Engineer: The target is a bacterial cobalamin B12-binding domain-containing protein: MRVLVAKVGLDGHDRGAKVVTQMLREAGMEVTYLGIHQTCEAIVEAAIQEDVDVLGLSSLGGGHLVYTRTIIELLREKGAGDTPVVVGGTLPVEDIPALEAMGVRAVFPAGSLMTDIVREIRRLAPGPADPA

The starting nanobody, numbered sequentially like the target, is: QVQLQESGGGLVQPGGSLRLSCAASGLTLDDYRASWYRQAPGKERELVATTQPSGSITQYADSVKGRFTISRDNAKNTVSLQMNSLKPEDTAVYYCNLRNPGYYGPEDYWGQGTQVTVSS

Computed backbone of the complex, before any changes:
Amino acid sequence: MRVLVAKVGLDGHDRGAKVVTQMLREAGMEVTYLGIHQTCEAIVEAAIQEDVDVLGLSSLGGGHLVYTRTIIELLREKGAGDTPVVVGGTLPVEDIPALEAMGVRAVFPAGSLMTDIVREIRRLAPGPADPA
Amino acid sequence: QVQLQESGGGLVQPGGSLRLSCAASGLTLDDYRASWYRQAPGKERELVATTQPSGSITQYADSVKGRFTISRDNAKNTVSLQMNSLKPEDTAVYYCNLRNPGYYGPEDYWGQGTQVTVSS
């Protein structure tokens, strides 16, 4: 399972995104972390180039609604609109339904258990996980 | 077939308490994020409280923090909302919601709602 993790916009806080990246890798996922200060266009191009199963966006600041909407629209424009987008981080509770209305498949508030994140992300992959 | 049945609504005086319950059938609650939403007349539906499938994280709207508590009992397939120190502005229809990101798209289930009225 291939996952891209990115911090969008001018948010310089990357500790949580790095922790999530490491824990997804420990769970056996193939994770690319783009780092901080990525543009929406760069994130979408990377997601397409890597042929990711899931695009994860990390947010600690304002603008997450605008950036997430922009990313979803760009994915659709470029023929990758089926790519599931998930959003994690510190978010006002009222933004959860707004993100879901844009097509965000899962929202992971700050402090979410890694086991919950892994479980929900695995449900987004096309086809079942490999048999044991 | 999935069904969500809310109960426990009613008329209460300001400062009173109510406990809402949502009984789920046709699914295993363990797999779903559980939430309570409310909608007052003339207003948009708003998220009031939400809890992750494990119950590890809960979040509340600022307007209800410290007064409302969401809980889940996966063994009974129920979600509850304890509402204390109720105010007239809490008057609304309250809806139970279960959501899973789903394989083919989000699985999103709603109850029919239960009326809560806080009035002198």

Analyst: All the structures here, and all verdicts on binding, come from computation rather than measurement.

Engineer: In the first trial, do the nanobody substitutions D30Y, D31W and I57P do anything to binding at all?

Analyst: Yes, they are predicted to weaken it greatly. Originally, the binder's Asp31 in CDR1 forms a salt bridge and a backbone hydrogen bond with the target's Arg123, while Ile57 in CDR2 rests against target Gly111 and Ser112. The variant has no reliable placement, so the loss cannot be traced to one substitution.

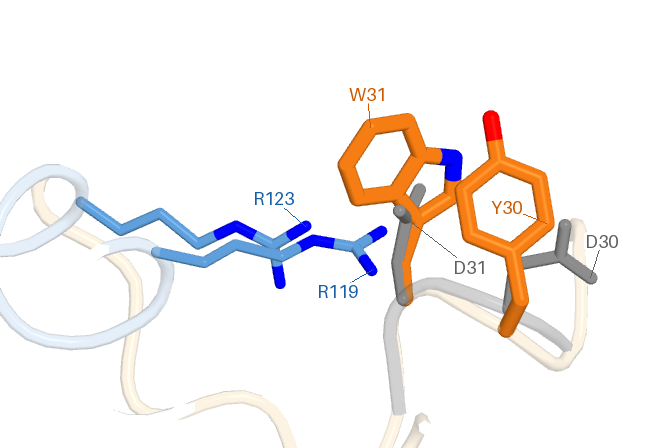
D31W and D30Y are overlaid on the earlier pose near target Arg119 and Arg123, with old side chains gray, new ones orange and target residues blue. These views use one predicted model apiece and draw its polar contacts as dashes; the discussion ignores those that don't recur across predictions.

Engineer: Would L29V, N100D and D108N make the starting design worse at binding or better?

Analyst: Neither, by prediction, so it remains the baseline. Binder positions 29 and 108 make no lasting contact before or after. In CDR3, Asp100 gains a salt bridge to the target's Arg123, but the binder's Asp31 loses its own, which may amount to an even trade.

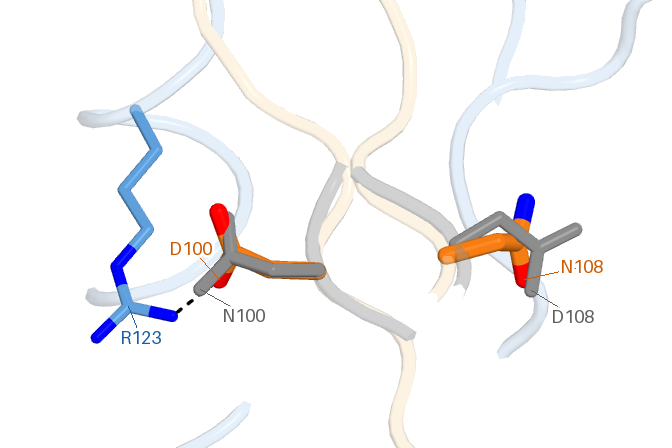
N100D and D108N are shown with target Arg123.

Engineer: In the model, do D30S and D31G tighten or loosen the complex?

Analyst: They loosen it severely, leaving no dependable pose. The binder's Asp30 only grazes target Arg119, whereas Asp31 engages target Arg123. Removing both acids may leave CDR1 poorly matched to these arginines, and glycine may also make the loop floppier.

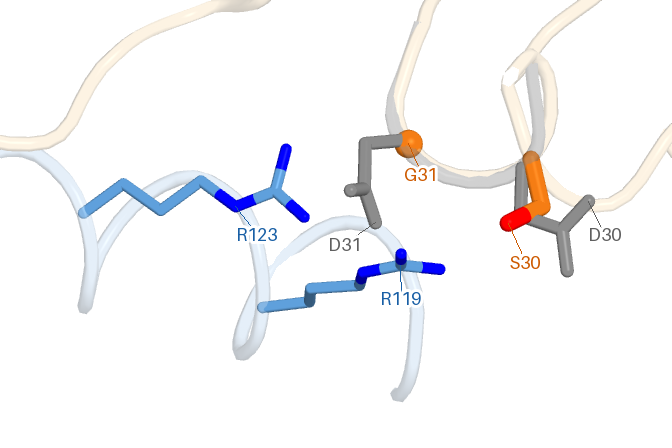
D31G and D30S are overlaid on the earlier pose beside target Arg119 and Arg123.

Engineer: Do S56T and Y103F affect binding at all?

Analyst: Not really, the prediction is neutral, and neither is kept. The binder's Thr56 preserves serine's hydrogen bond to target Asp116 but loses touch with Leu113. In CDR3, Phe103 leaves the target's Ala125 and Pro126 for Asp82, Thr83, Pro84 and Arg105. The binder's Asp31 again loses its salt bridge, so that bond alone seems dispensable.

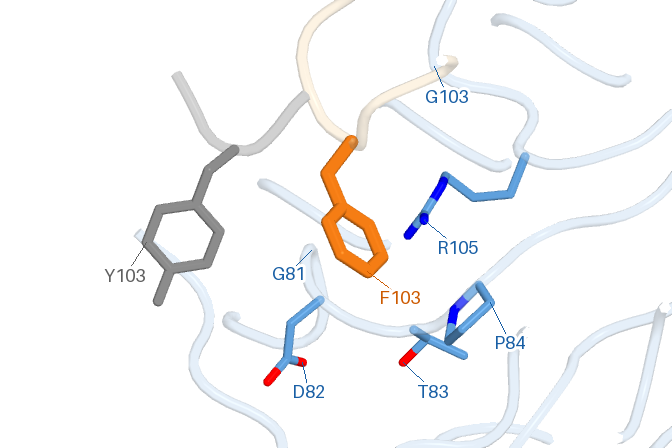
Y103F is shown near target Asp82, Thr83, Pro84 and Arg105, with the old binder laid onto the new pose.

Engineer: Hypothetically, would D30F and Q52W make binding worse or better?

Analyst: Better, the model says, and both enter the baseline. The binder's Phe30 lies against target Arg119, which aspartate only brushed. In CDR2, Gln52 made little contact, but Trp52 meets the target's Ile96 and Pro109 and hydrogen-bonds to the backbone of Val107. Tryptophan offers both a broad nonpolar face and a donor for that strand, though the two substitutions share the credit.

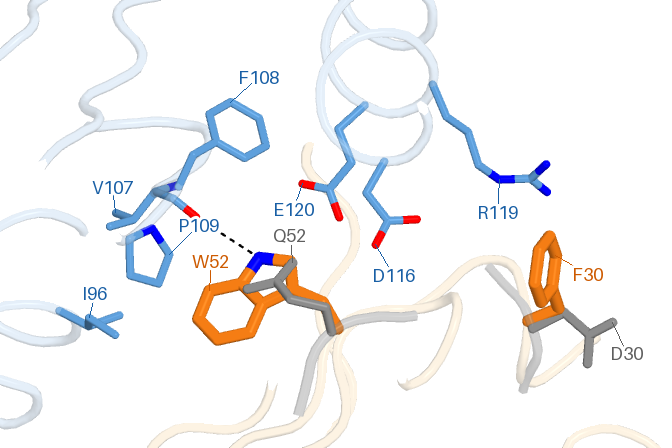
Q52W and D30F are shown with target Ile96, Val107, Pro109 and Arg119.

Engineer: Do S54K and I57L tighten or loosen the modelled complex?

Analyst: They loosen it, so the baseline stands. The binder's Ser54 hydrogen-bonds to target Asp116; lysine gives that up and puts a positive charge near target Arg119, which the binder's Phe30 stops touching. Leu57 merely exchanges target Ser112 for Pro109, so charge repulsion is the likelier cause.

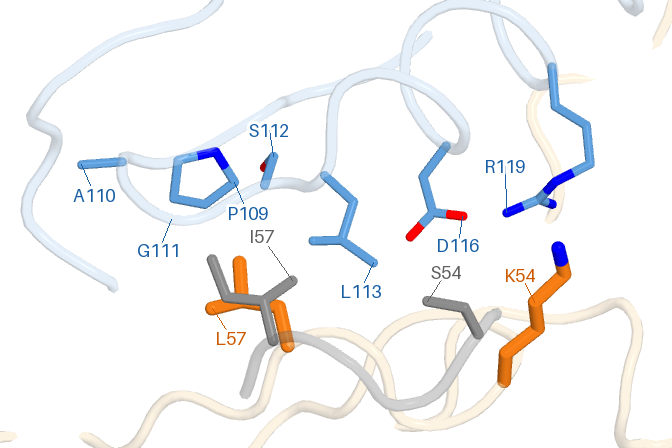
I57L and S54K are shown with target Pro109, Gly111, Asp116 and Arg119.

Engineer: Do F30D, W52Q and S54D do anything to binding?

Analyst: Yes, predicted binding drops sharply, and no credible pose emerges. The first two undo the aromatic gains, making this the starting design plus S54D. Since the starting design does dock, the binder's Asp54 is implicated, probably because it sets a negative charge against target Asp116.

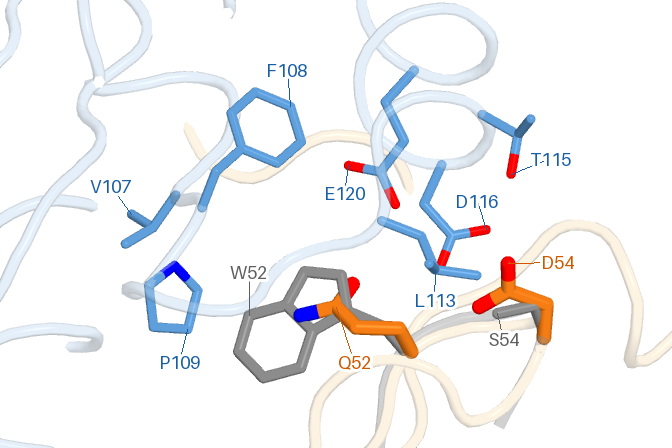
W52Q and S54D are overlaid on the earlier pose near target Val107, Pro109 and Asp116.

Engineer: Would W52M, Q59F and Y103I make this a worse binder or a better one?

Analyst: Worse, according to the prediction. The binder's Met52 shifts to target Phe108 and Asp116, giving up tryptophan's contacts and hydrogen bond. Phe59 covers target Val93 and Pro109, just as glutamine does. Ile103 stays against target Ala125 and Pro126 but loses a backbone hydrogen bond with Arg123. The lost hydrogen bonds may matter, although others form elsewhere.

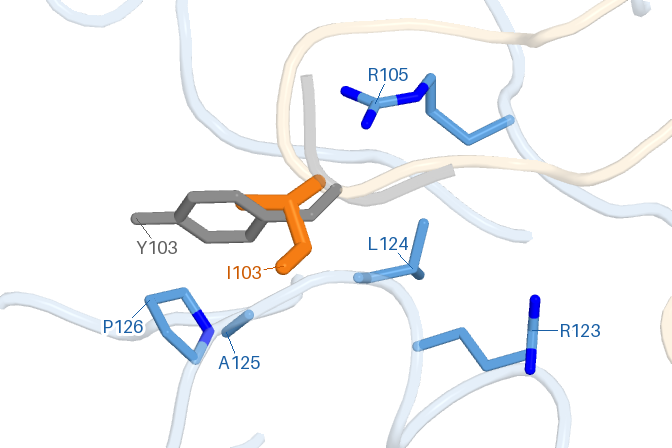
Y103I is shown with target Arg105, Arg123, Ala125 and Pro126.

Engineer: Computationally, do F30W and D31W tighten or loosen the complex?

Analyst: They loosen it drastically, and the binder's position becomes uncertain. They replace its Phe30, against target Arg119, and its Asp31, against target Arg123. Adjacent tryptophans may be too bulky here. Every trial so far that replaces Asp31 fares badly, though each also changes position 30.

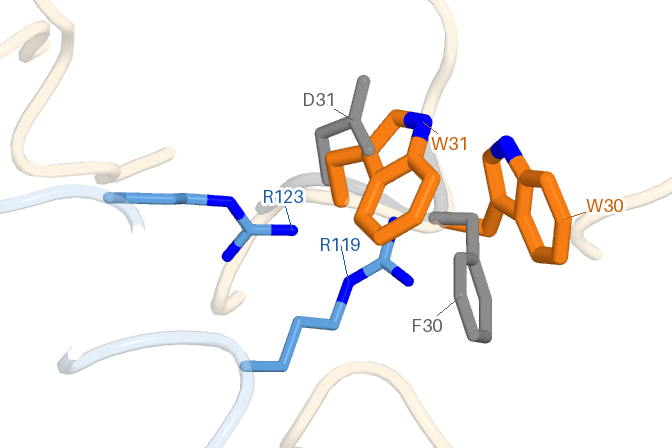
D31W and F30W are overlaid on the earlier pose beside target Arg119 and Arg123.

Engineer: Do W52V and P106Y make any difference to binding?

Analyst: Yes, they are expected to weaken it considerably. The binder's Val52 only skims target Pro109 and Asp116, and its side chain cannot hydrogen-bond. Tyr106 in CDR3 makes scant contact, much like proline. The binder's Arg33 also loses its salt bridge to target Glu100, and Arg99 its hydrogen bond to the backbone of target Val104, so the disturbance spreads.

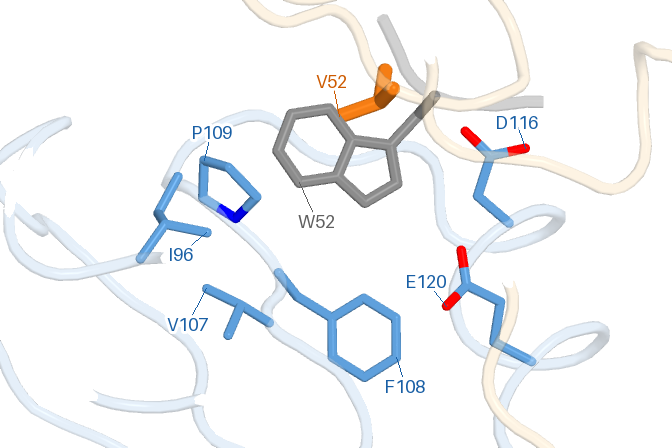
W52V is shown with target Ile96, Val107, Pro109 and Asp116.

Engineer: Would F30D, P106Y and D108N leave binding worse or better?

Analyst: Far worse in the model, with no trustworthy pose. The binder loses the ring that covers target Arg119. D108N was part of a neutral trial, while P106Y now features in another large loss. Perhaps the binder's Pro106 holds CDR3 in shape, since it hardly reaches target Arg105.

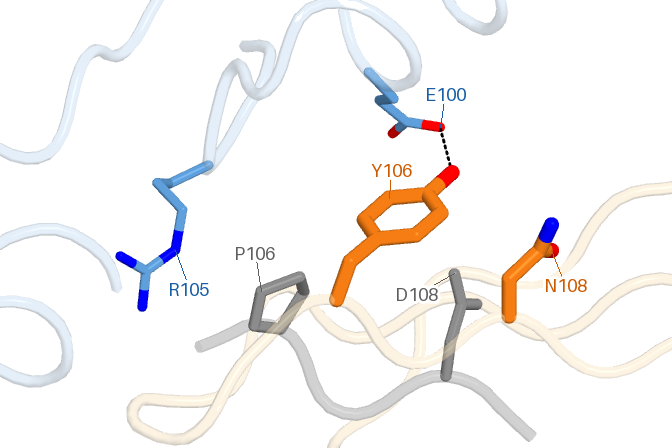
P106Y and D108N are shown with target Glu100 and Arg105.

Engineer: In the model, do P53R and N100I tighten or loosen things?

Analyst: They loosen the complex so much that no pose is convincing. The binder's Pro53 only brushes target Glu120, and its Asn100 only brushes target Arg123, so lost contacts explain little. An arginine at 53 might be repelled by the target's nearby arginines.

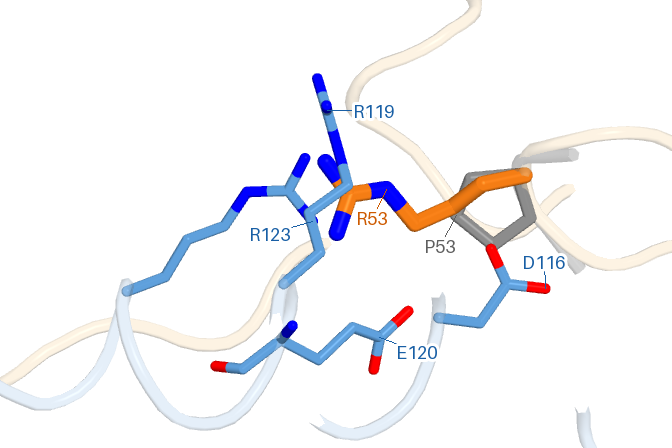
P53R is overlaid on the earlier pose among target Asp116, Arg119, Glu120 and Arg123.

Engineer: Do P53Y, R99Q and P101R do anything to binding?

Analyst: Yes, they are predicted to weaken it heavily, with no settled pose. In the baseline, the binder's Arg99 forms a salt bridge with target Glu100 and hydrogen-bonds to the backbone of Val104. The binder's Pro101 nestles among target Arg105, Glu120 and Leu124. Losing either anchor could explain this, so tyrosine at 53 cannot be judged separately.

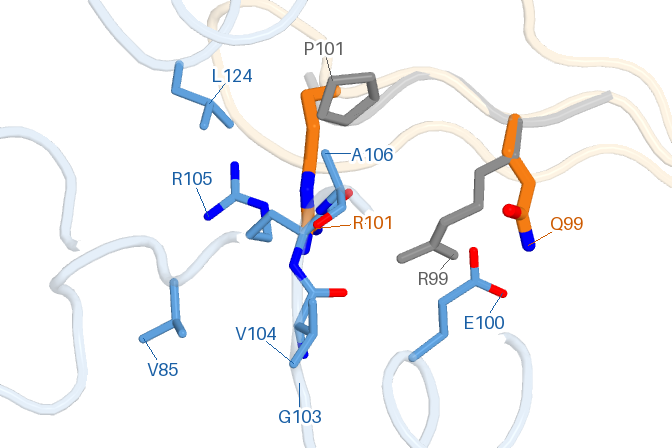
P101R and R99Q are overlaid on the earlier pose near target Glu100, Val104, Arg105 and Leu124.

Engineer: Hypothetically, would R33Q and S54N make binding worse or better?

Analyst: Much worse, by prediction, and the docking is unreliable. The binder's Arg33 in CDR1 pairs with target Glu100, a salt bridge glutamine cannot make. Asparagine at 54 could in principle still hydrogen-bond to target Asp116, so I suspect the lost charge, without proof.

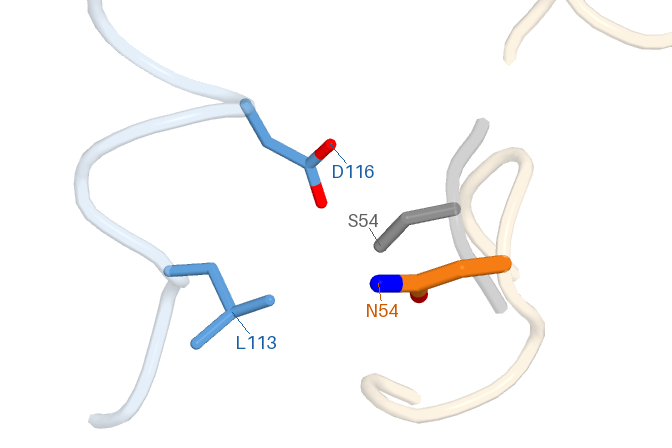
S54N is overlaid on the earlier pose beside target Leu113 and Asp116.

Engineer: Do P53H and I57L tighten or loosen the computed complex?

Analyst: They tighten it, and both join the baseline. Where proline scarcely reaches, the binder's His53 sits against target Asp116, Arg119 and Glu120 and hydrogen-bonds to Glu120. A compact polar ring plausibly suits this mixed-charge helix. Leu57 keeps isoleucine's contacts, so histidine is the likelier contributor. The gain comes despite lost hydrogen bonds from the binder's Asp31, Trp52 and Ser54.

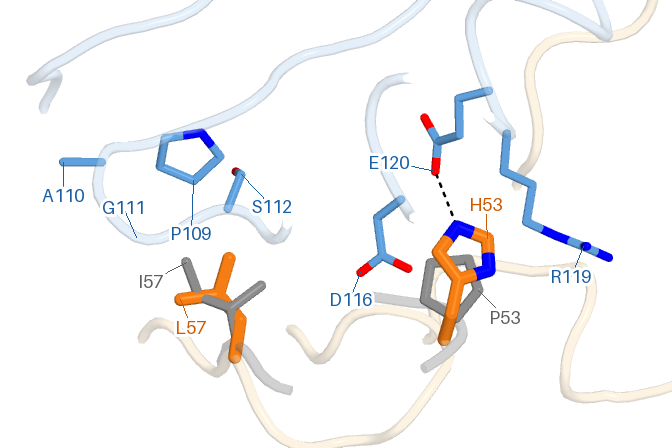
I57L and P53H are shown with target Gly111, Ser112, Asp116, Arg119 and Glu120.

Engineer: Do L57F, Y103T and Y104H change binding at all?

Analyst: Yes, they are predicted to strengthen it, and all three are carried forward. The binder's Phe57 spreads along the target, adding Pro109 and Leu113 to Gly111 and Ser112. Thr103 gives up tyrosine's contacts with target Arg105, Ala125 and Pro126, but its hydroxyl bonds to the backbone of Arg123. His104, like tyrosine, only grazes target Arg105. Which substitution matters most is unresolved.

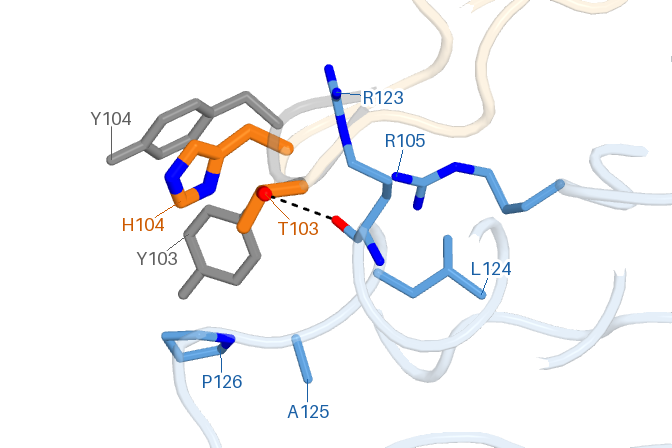
Y103T and Y104H are shown with target Arg105, Arg123, Ala125 and Pro126.

Engineer: Would F57N and N100D make the binder worse or better?

Analyst: Neither, in the prediction, so the baseline is unchanged. The binder's Asn57 only skims the loop that phenylalanine covers. However, its Asp100 forms a salt bridge with target Arg123, and its Gln59 and Thr103 gain hydrogen bonds to target Ala110 and Arg105, respectively. These may compensate, or the ring may matter less than it appears to.

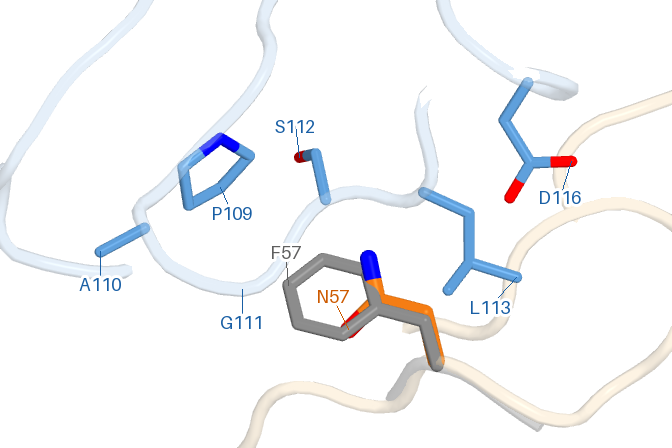
F57N is shown along the target loop from Pro109 to Leu113, with Asp116.

Engineer: In the model, do R99M and T103K tighten or loosen the complex?

Analyst: They loosen it markedly. The binder's Met99 hardly contacts target Glu100, losing both the salt bridge and the hydrogen bond to the backbone of Val104. Lys103 keeps the backbone pairing with target Arg123 but loses threonine's side-chain bond. Position 103 has tolerated other residues, so losing Arg99 is the stronger suspect.

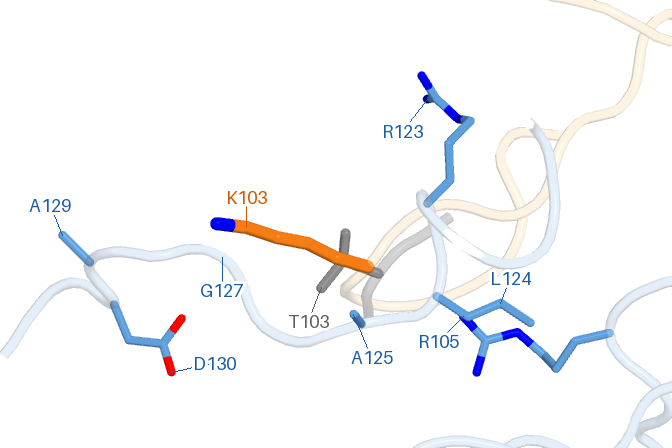
T103K is shown with target Arg105, Arg123, Leu124 and Ala125.

Engineer: Which design is best overall?

Analyst: The one carrying D30F, Q52W, P53H, I57F, Y103T and Y104H. It has a confidently modelled interface and is predicted to bind far better than the start: QVQLQESGGGLVQPGGSLRLSCAASGLTLFDYRASWYRQAPGKERELVATTWHSGSFTQYADSVKGRFTISRDNAKNTVSLQMNSLKPEDTAVYYCNLRNPGTHGPEDYWGQGTQVTVSS

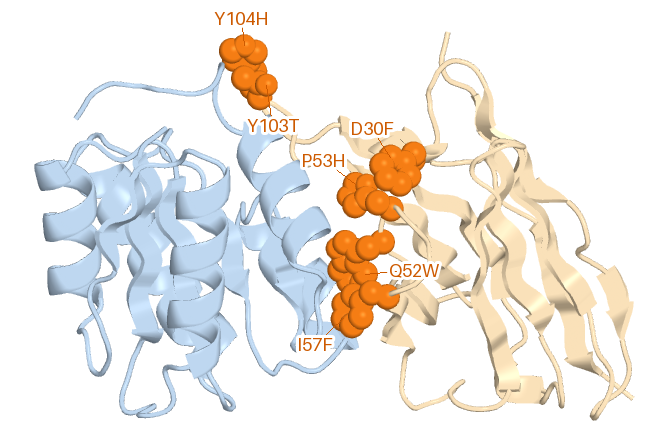
The final complex shows the target in pale blue, the binder in pale orange and the side chains that differ from the start as orange spheres.

Engineer: What does this target want from a binder?

Analyst: The predictions favor arginines at binder positions 33 and 99, facing target Glu100. The target's nonpolar Val93, Ile96 and Pro97 are covered by framework Leu47, helped by Tyr37. Around target Pro109 and the following loop, the model favors tryptophan at binder position 52 and, less strictly, phenylalanine at 57.

Along the target's charged helix, it favors the binder's Phe30 against Arg119 and His53 against Glu120. Target Arg123 takes polar partners, here the binder's Asn100, Thr103 and Glu107, while the backbone of binder Pro101 and Gly102 holds target Arg105.

The predictions argue against either charge at binder position 54, smaller residues at 52, and replacing Asp31, Pro101, Pro106 or those two arginines. Most of these warnings come from combined substitutions, so the blame on any single position remains an inference.